Fitting a nanobody to a YodC family protein

A phenylalanine on a loop is the landmark of this site on a YodC family protein from Pseudomonas. It follows a short run of valine, leucine and glycine, and nearby strands add further aromatic rings and a lysine. The binder is a nanobody of 123 residues, numbered sequentially along its chain. All structures and binding outcomes here are computed predictions, with no assay behind them.

The target sequence is: MRNILKGDVVRLKSGGPLMTVGNLKDQRAVLGFSASTFAFCQWFENEQLMERWFDSAALQPADHDTQETPRL

The starting nanobody is: QVQLQESGGGLVQAGGSLRLTCALSERIDSNYVLGWFRQPPGKEREFVASLLVIIGLTHYTDSVKGRFTISRDNAENTLYLQMNSLKTEDTAVYYCAAARFPDRDDPDAKIYWGQGTQVTVSS

The predicted pose of the binder on its target:
């Protein structure tokens, strides 16, 4: 199970810009939706700050983001 | 604490359309999950559609897919259900529902319900 944390650098599994996770919200199963974790992600697009919530299931760690384990 | 009021129900012929409106007593923000349920005559309340506001995701029961659309007004505190191609089996009292999760609440986050609006589809 992959854990997305505040401060992580992520991107959509389908591709796109690198984004920084600024916040997380857990949503319990309710009204026909399963439980999920949402990530508030920030990135720049043409020098403009973009911010949006994503389902964390659609995100993956950035290729160069390896700081959770200093080394192996 | 949030209050919900449905309107827009009525009598309509099969194949017709209605739009239900649900007014919330407060503004809809990303912490809301919203839904529509219905209770057909002599049956239990059943799920129709829901909207996860934080990412705009919708979910529908199979019997209404392609015919019903849940939506909300960006500027207002209003939830809608557009019902097209109505069938006699859509006859029910329709309820809007809201749940709000601003923080990690106690385990039994409350679902708030409206009073219901009658939809009757005649053949």
């Amino acid at each position: 199970m992959r854990n997305i944390l505040k401060g992580d650098v992520v991107r959509l599994k389908s591709g796109g810009p690198l984004m920084t996770v600024g916040n997380l919200k857990d949503q319990r199963a309710v009204l026909g939706f399963s439980a999920s974790t949402f990530a508030f992600c920030q990135w720049f697009e043409n020098e403009q700050l973009m911010e949006r919530w994503f389902d964390s299931a659609a995100l993956q760690p950035a290729d160069h983001d390896t700081q959770e384990t200093p080394r192996l | 604490q949030v209050q919900l009021q449905e309107s827009g129900g009525g009598l309509v012929q099969a194949g017709g359309s209605l739009r239900l409106t649900c007014a919330l007593s407060e503004r809809i923000d990303s912490n809301y999950v919203l839904g529509w349920f219905r209770q057909p005559p002599g049956k239990e309340r059943e799920f129709v559609a829901s909207l996860l506001v934080i990412i705009g995701l919708t979910h529908y029961t199979d019997s209404v897919k392609g015919r019903f659309t849940i939506s909300r007004d960006n500027a207002e505190n209003t939830l809608y259900l557009q019902m097209n191609s109505l069938k006699t089996e859509d006859t029910a009292v329709y309820y809007c529902a809201a749940a709000r999760f601003p923080d990690r609440d106690d385990p039994d986050a409350k679902i708030y319900w409206g009073q219901g609006t009658q939809v009757t589809v005649s053949s």

At the outset, the binder's second recognition loop, CDR2, lies against target Phe33, Phe38 and Trp53, while CDR1 and CDR3 reach target Lys25, Val30 and Leu31. Each mutant is compared with the parent sequence, meaning the best design so far. Substitutions are always in the binder.

The first mutant combines Phe101Met and Asp108Asn in CDR3, with no real difference predicted for complex formation. Phe101 lies against target Gln27 and Val30, and its backbone hydrogen-bonds to target Lys25. Methionine keeps Gln27 and leans on Lys25, but gives up Val30 and that bond, while Asn108 only grazes target Arg28. A new hydrogen bond from binder Ser30 to Lys25 may compensate. The parent stays.

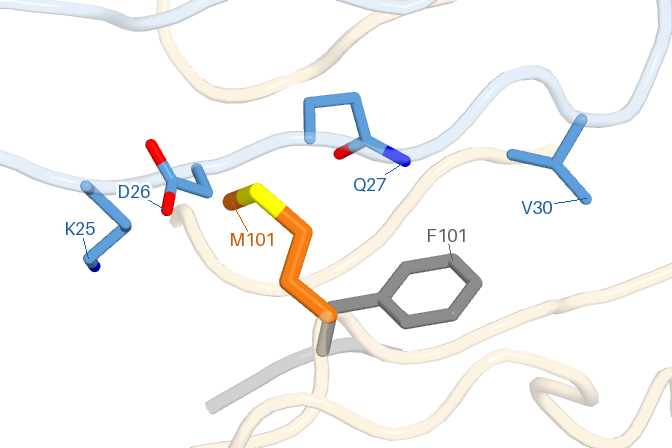
Phe101Met beside target Lys25, Gln27 and Val30, with the old side chain gray, the new one orange and target residues blue. Each close-up shows one of several predicted models, with close polar atoms joined by dashes; the text counts only contacts that most of the models share.

With Ser30His in CDR1 and Ala109Tyr in CDR3, predicted binding appears enhanced. Both original side chains are small and hardly reach the target. His30 now rests against target Lys25 and Trp53, and Tyr109 against target Arg28. Flat rings suit the long stems of lysine and arginine, which could explain the gain, though neither substitution can be credited alone. This mutant becomes the parent sequence.

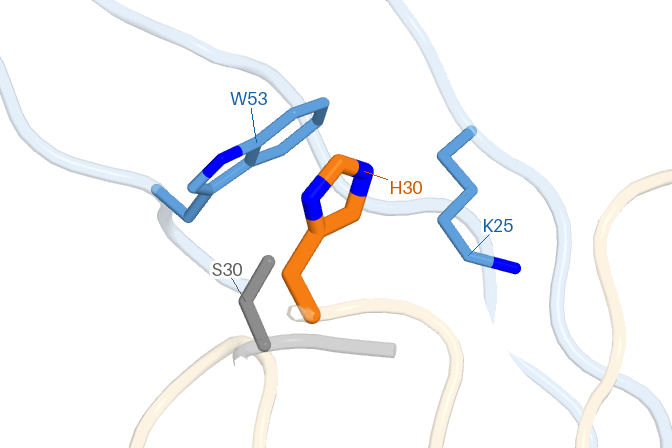
Ser30His with target Lys25 and Trp53.

Next come Ser50Met in CDR2 and Asp106Phe in CDR3, and modelled binding deteriorates sharply. In the parent, Ser50 sits against target Leu31 and Phe33 and hydrogen-bonds to the Leu31 backbone, while the backbone of Asp106 bonds to target Arg28. Methionine cannot replace the serine hydroxyl, but the mutant has no reliable modelled arrangement, so the cause is uncertain. The pair is dropped.

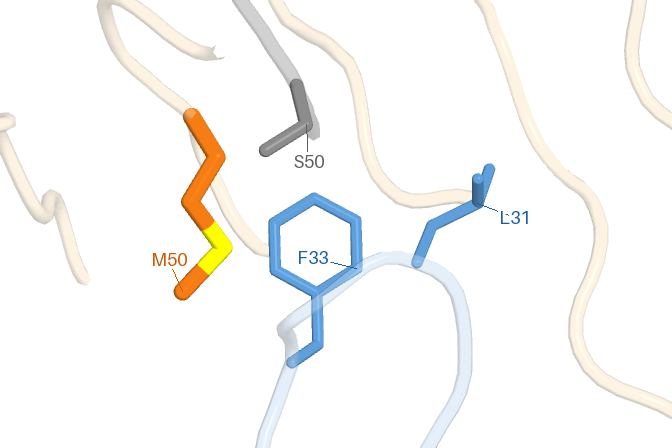
Ser50Met with target Leu31 and Phe33.

Asn31Trp in CDR1 with Ile55Trp in CDR2 probably makes a far worse binder. Asn31 normally hydrogen-bonds to target Lys25, and Ile55 nestles among target Phe38, Trp53 and Phe54. The mutant cannot be placed with confidence. Either bulky ring might crowd an already occupied spot, and neither is kept.

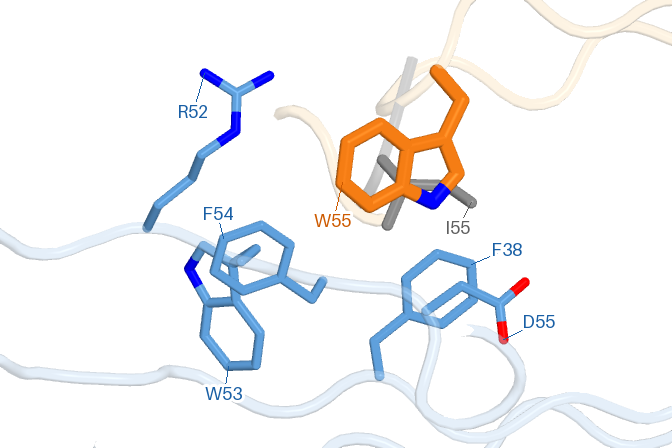
Ile55Trp with target Phe38, Trp53 and Phe54.

For Ile54Thr, alone in CDR2, the predicted consequence is a large loss. Ile54 touches target Phe38, Trp53 and Lys25, and with threonine no dependable complex emerges. Threonine is branched like isoleucine but shorter and polar, which suggests that this aromatic patch needs a substantial hydrophobic partner. Isoleucine stays.

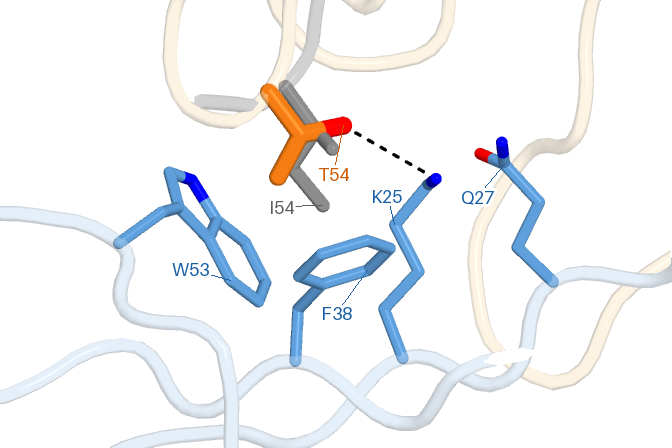
Ile54Thr with target Lys25, Phe38 and Trp53.

In the presence of Val33Ile in CDR1, computed binding appears unaffected. Isoleucine keeps valine's contacts with target Val30, Leu31 and Phe33 and also reaches target Gln27. Elsewhere, binder His30 and Asn31 ease away from target Lys25, and Phe101 trades its hydrogen bond to that lysine for simple packing. The extra carbon seems to redistribute contacts without net benefit, and the parent stays.

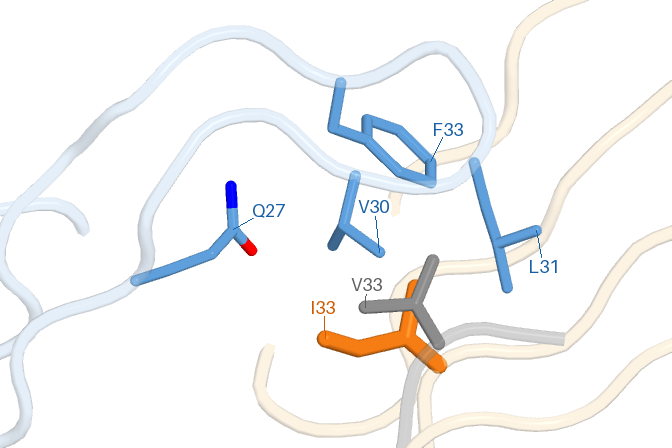
Val33Ile with target Gln27, Val30, Leu31 and Phe33.

Relative to the parent, Leu51Gln with Ile54Val in CDR2 weakens predicted binding. Position 51 only brushes target Phe33 before and after. Val54 retains the isoleucine's partners, target Lys25, Phe38 and Trp53, but presumably covers them less fully. That fits the threonine result, although the glutamine may also contribute. Both are discarded.

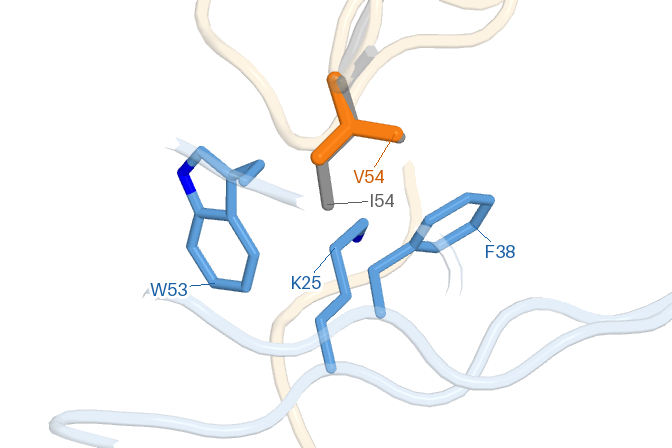
Ile54Val with target Lys25, Phe38 and Trp53.

Ile55Val with His59Tyr, both in CDR2, is probably a neutral change. Val55 still meets target Phe38, Trp53 and Phe54. Tyr59 keeps the histidine's contact with target Phe33 and extends over target Gly32. Position 55 therefore seems to accept a smaller branched side chain, at least alongside this tyrosine. The parent is retained.

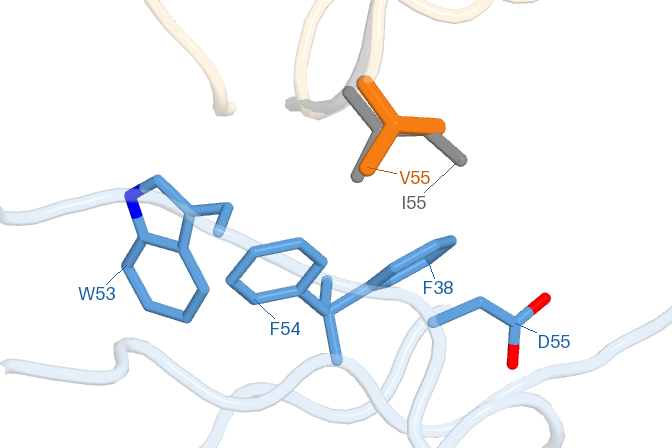
Ile55Val with target Phe38, Trp53 and Phe54.

Pairing Leu34Ile in CDR1 with Ile54Gly brings a large predicted loss. Leu34 scarcely reaches target Leu31 in the parent, whereas glycine removes the whole side chain facing target Lys25, Phe38 and Trp53. No trustworthy arrangement is found. Given the other mutants at position 54, glycine is the likelier cause, and the pair is dropped.

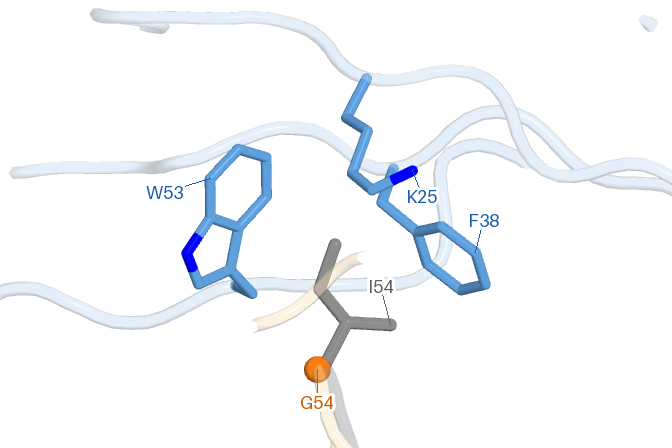
Ile54Gly, laid onto the parent's pose, with target Lys25, Phe38 and Trp53.

With Leu34Tyr and Ser50His, modelled binding appears greatly diminished. Here too the complex cannot be positioned reliably. Histidine may fit poorly where the small serine bonds to the backbone of target Leu31. Tyrosine could also disturb the nanobody itself, since position 34 usually points into its core. Neither is carried forward.

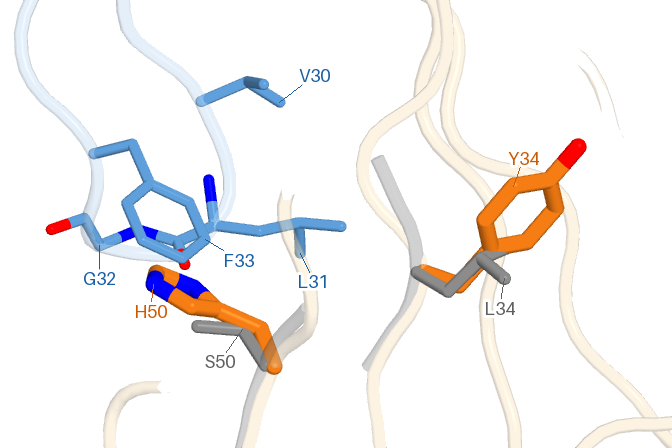
Ser50His and Leu34Tyr, laid onto the parent's pose, with target Val30, Leu31, Gly32 and Phe33.

Phe101Tyr and Arg104Trp in CDR3 leave predicted binding poorer than the parent's. Phe101 spans target Gln27, Arg28 and Val30 and bonds to target Lys25, but Tyr101 merely skims that lysine. Trp104 loses the arginine's contact with target Asp26 and its hydrogen bond to target Thr37. This stretch of loop seems to disengage, though either substitution could be responsible. The parent stays.

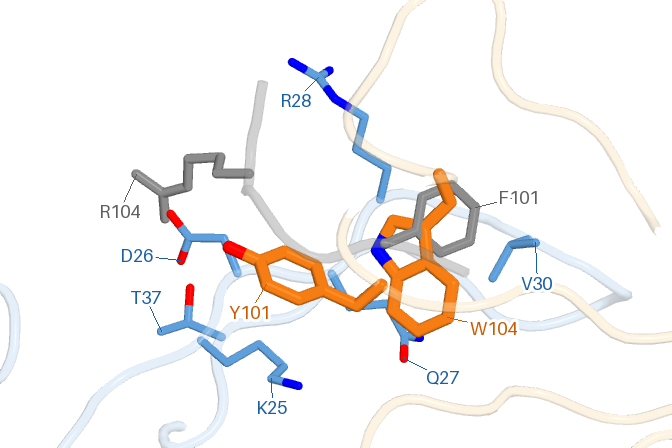
Phe101Tyr and Arg104Trp with target residues Lys25 to Arg28, Val30 and Thr37.

Leu52Ile in CDR2 probably gives a worse binder. Isoleucine still touches target Phe33 and Phe38 but loses target Gln27, and binder His30 slips off target Lys25 and Trp53. These side chains are isomers, so the cost likely comes from shape: branching closer to the backbone changes how the residue seats. Leucine is kept.

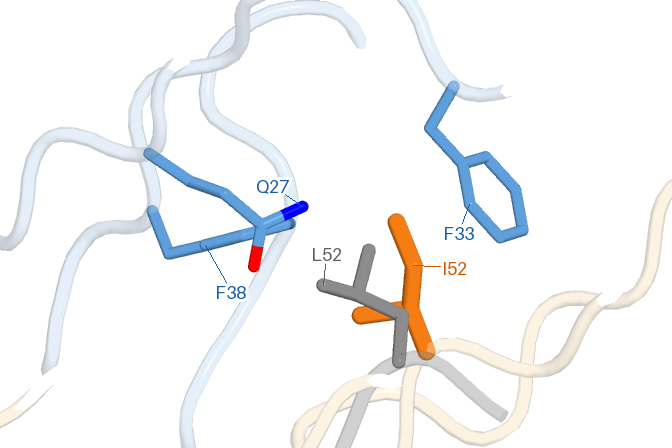
Leu52Ile with target Gln27, Phe33 and Phe38.

The computed effect of Ser50Trp on complex formation is a loss. Tryptophan still contacts target Leu31 and Phe33, but the hydrogen bond to the Leu31 backbone disappears, as do the backbone bonds from binder Phe101 and Asp106 to target Lys25 and Arg28. All the replacements tried here lack serine's hydroxyl, a plausible common cause. Bulk alone cannot explain the pattern, since this largest one fares less badly than the paired methionine and histidine mutants. Serine stays.

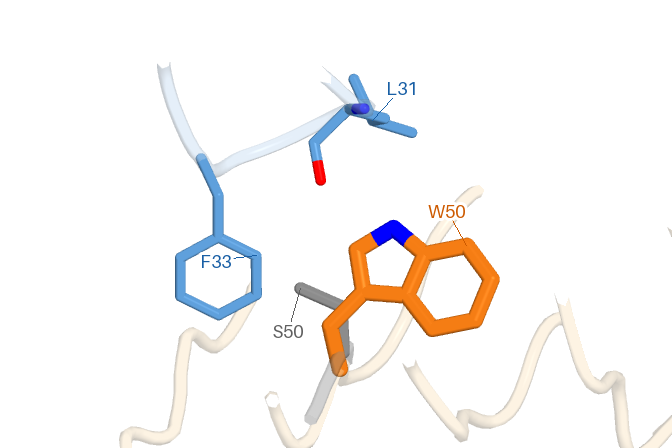
Ser50Trp with target Leu31 and Phe33.

In the presence of Arg104Asp in CDR3, predicted binding appears stronger. The contacts do not explain this. Aspartate gives up target Asp26 and Thr37 without finding a steady partner, binder His30 and Asn31 lose packing against target Lys25, and Asp106 loses its bond to target Arg28. A more negative loop might suit a surface bearing that lysine and arginine, but this is conjecture. The mutant becomes the parent sequence.

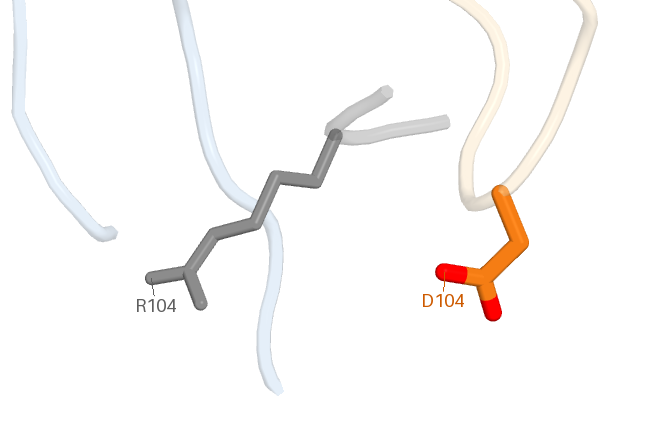
Arg104Asp, with the old binder laid onto the new pose and no target residue close enough to draw.

Against this parent, modelled binding persists essentially unchanged with Pro107Asp in CDR3. The backbone of Pro107 hydrogen-bonds to target Arg28. Asp107 hardly meets that arginine despite its opposite charge, but the neighbouring Asp106 backbone takes over the bond. The exchange seems to cancel out, and proline is retained.

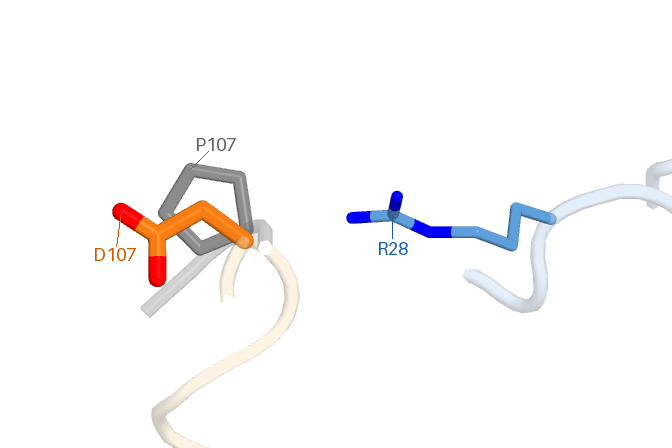
Pro107Asp with target Arg28.

His30Asp in CDR1 with Tyr109Leu in CDR3 is expected to bind less well. Asp30 largely loses the histidine's contact with target Trp53 and only grazes target Lys25. Leu109 keeps target Arg28 and adds target Val30, yet that is not enough. This mutant removes both rings introduced earlier, supporting their joint value without separating them. The parent stays.

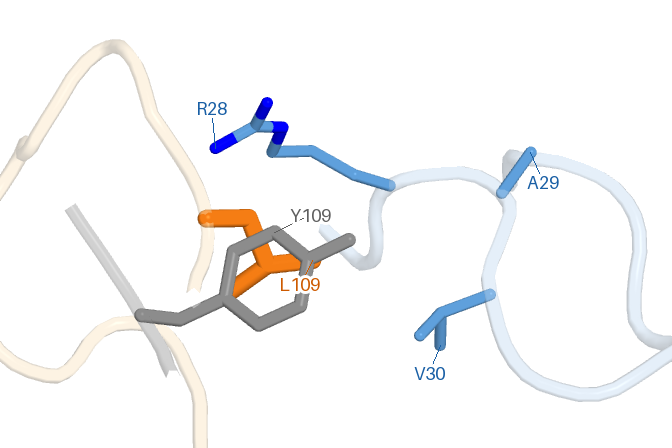
Tyr109Leu with target Arg28, Ala29 and Val30.

For Ala99Phe and Asp106Pro in CDR3, the predicted consequence is a gain. Alanine hardly reaches target Leu31, whereas Phe99 settles against it. Binder framework residue Phe47 joins in as binder Val33 and Phe37 let go of that leucine. Position 106 has no steady target contact before or after. Better hydrophobic cover of Leu31 may help, as may a loop stiffened by proline, and the two cannot be separated. Both enter the parent sequence.

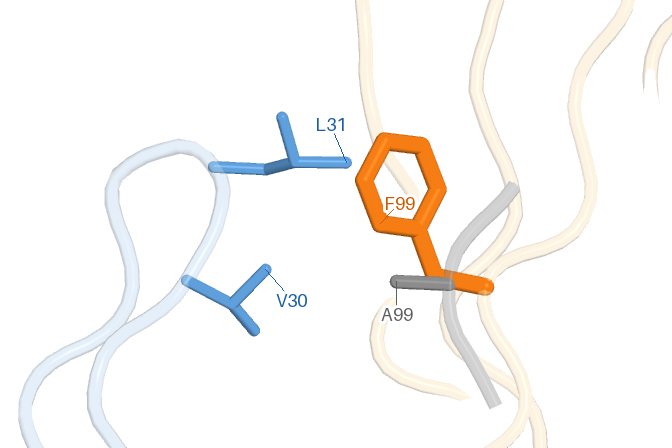
Ala99Phe with target Val30 and Leu31.

With Leu57Ser in CDR2 and Pro102Ser in CDR3, computed binding appears much diminished. Ser57 still touches target Phe33 but offers little nonpolar surface, and Ser102 loses the proline's faint contact with target Lys25. Binder Phe99 and Phe47 leave target Leu31, and Phe101 loses its bond to Lys25. Poorer cover of Phe33 or a looser CDR3 could be responsible. Neither serine is kept.

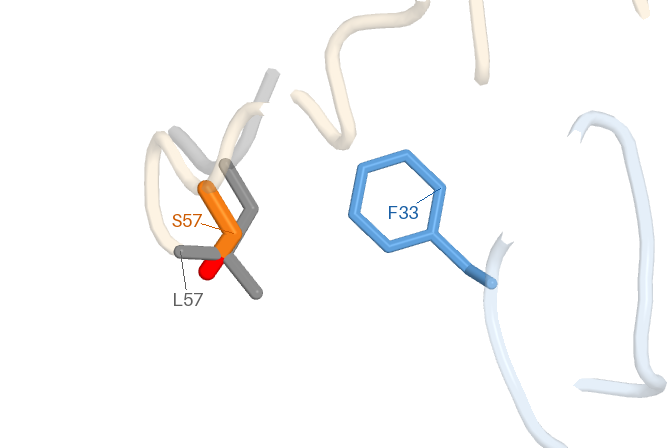
Leu57Ser with target Phe33.

Relative to the parent, Ile55Leu in CDR2 with Pro106Phe in CDR3 makes predicted binding deteriorate steeply. Leu55 keeps target Phe38, Trp53 and Phe54 and adds target Asp55, while position 106 remains without a steady partner. However, binder Ser50 and Leu57 come off target Phe33, and Phe101 loses its bond to target Lys25. Leucine may shift CDR2, or losing proline may reshape CDR3; the earlier Phe106 mutant also fared poorly. The parent stays.

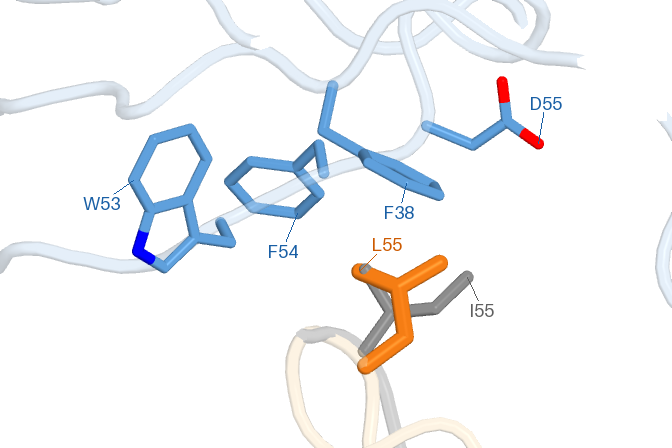
Ile55Leu with target Phe38, Trp53, Phe54 and Asp55.

The best design overall carries Ser30His, Ala99Phe, Arg104Asp, Asp106Pro and Ala109Tyr. It is predicted to bind far better than the starting nanobody, with moderate confidence in the modelled interface.

Its sequence is: QVQLQESGGGLVQAGGSLRLTCALSERIDHNYVLGWFRQPPGKEREFVASLLVIIGLTHYTDSVKGRFTISRDNAENTLYLQMNSLKTEDTAVYYCAAFRFPDDDPPDYKIYWGQGTQVTVSS

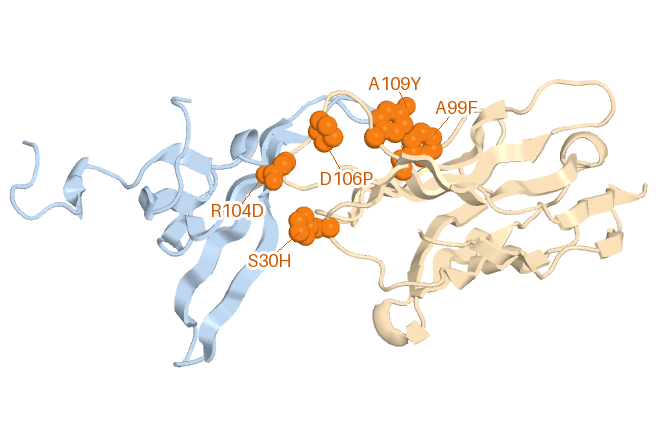
The final complex, with the target pale blue, the binder pale orange and side chains that differ from the start as orange spheres.

Against this target, the predictions favor a closely fitted hydrophobic CDR2. Binder Ile54 against target Phe38 and Trp53 is the clearest requirement, with Leu52 bridging target Phe33 and Phe38. Position 55 appears to suit isoleucine or valine, position 57 leucine, and position 50 a serine that bonds to the backbone of target Leu31.

Around that centre, the predictions favor rings on the binder: His30 by target Trp53 and Lys25, Phe99 on target Leu31, and Tyr109 on target Arg28, though each arrived with a second substitution. Binder Phe101 covers target Gln27, Arg28 and Val30. In the final model, target Lys25 has hydrogen bonds to binder Asn31 and the Phe101 backbone, plus a salt bridge to binder Asp103. Aspartate is preferred to arginine at binder position 104, and proline at 106 belongs to the best combination, though neither steadily touches the target.

The predictions argue against shrinking Ile54 or making it polar, changing the branching of Leu52, or replacing Ser50 with a larger residue. On weaker evidence from paired substitutions, they also disfavor tryptophan at 31, tryptophan or leucine at 55, serine at 57 or 102, and phenylalanine at 106.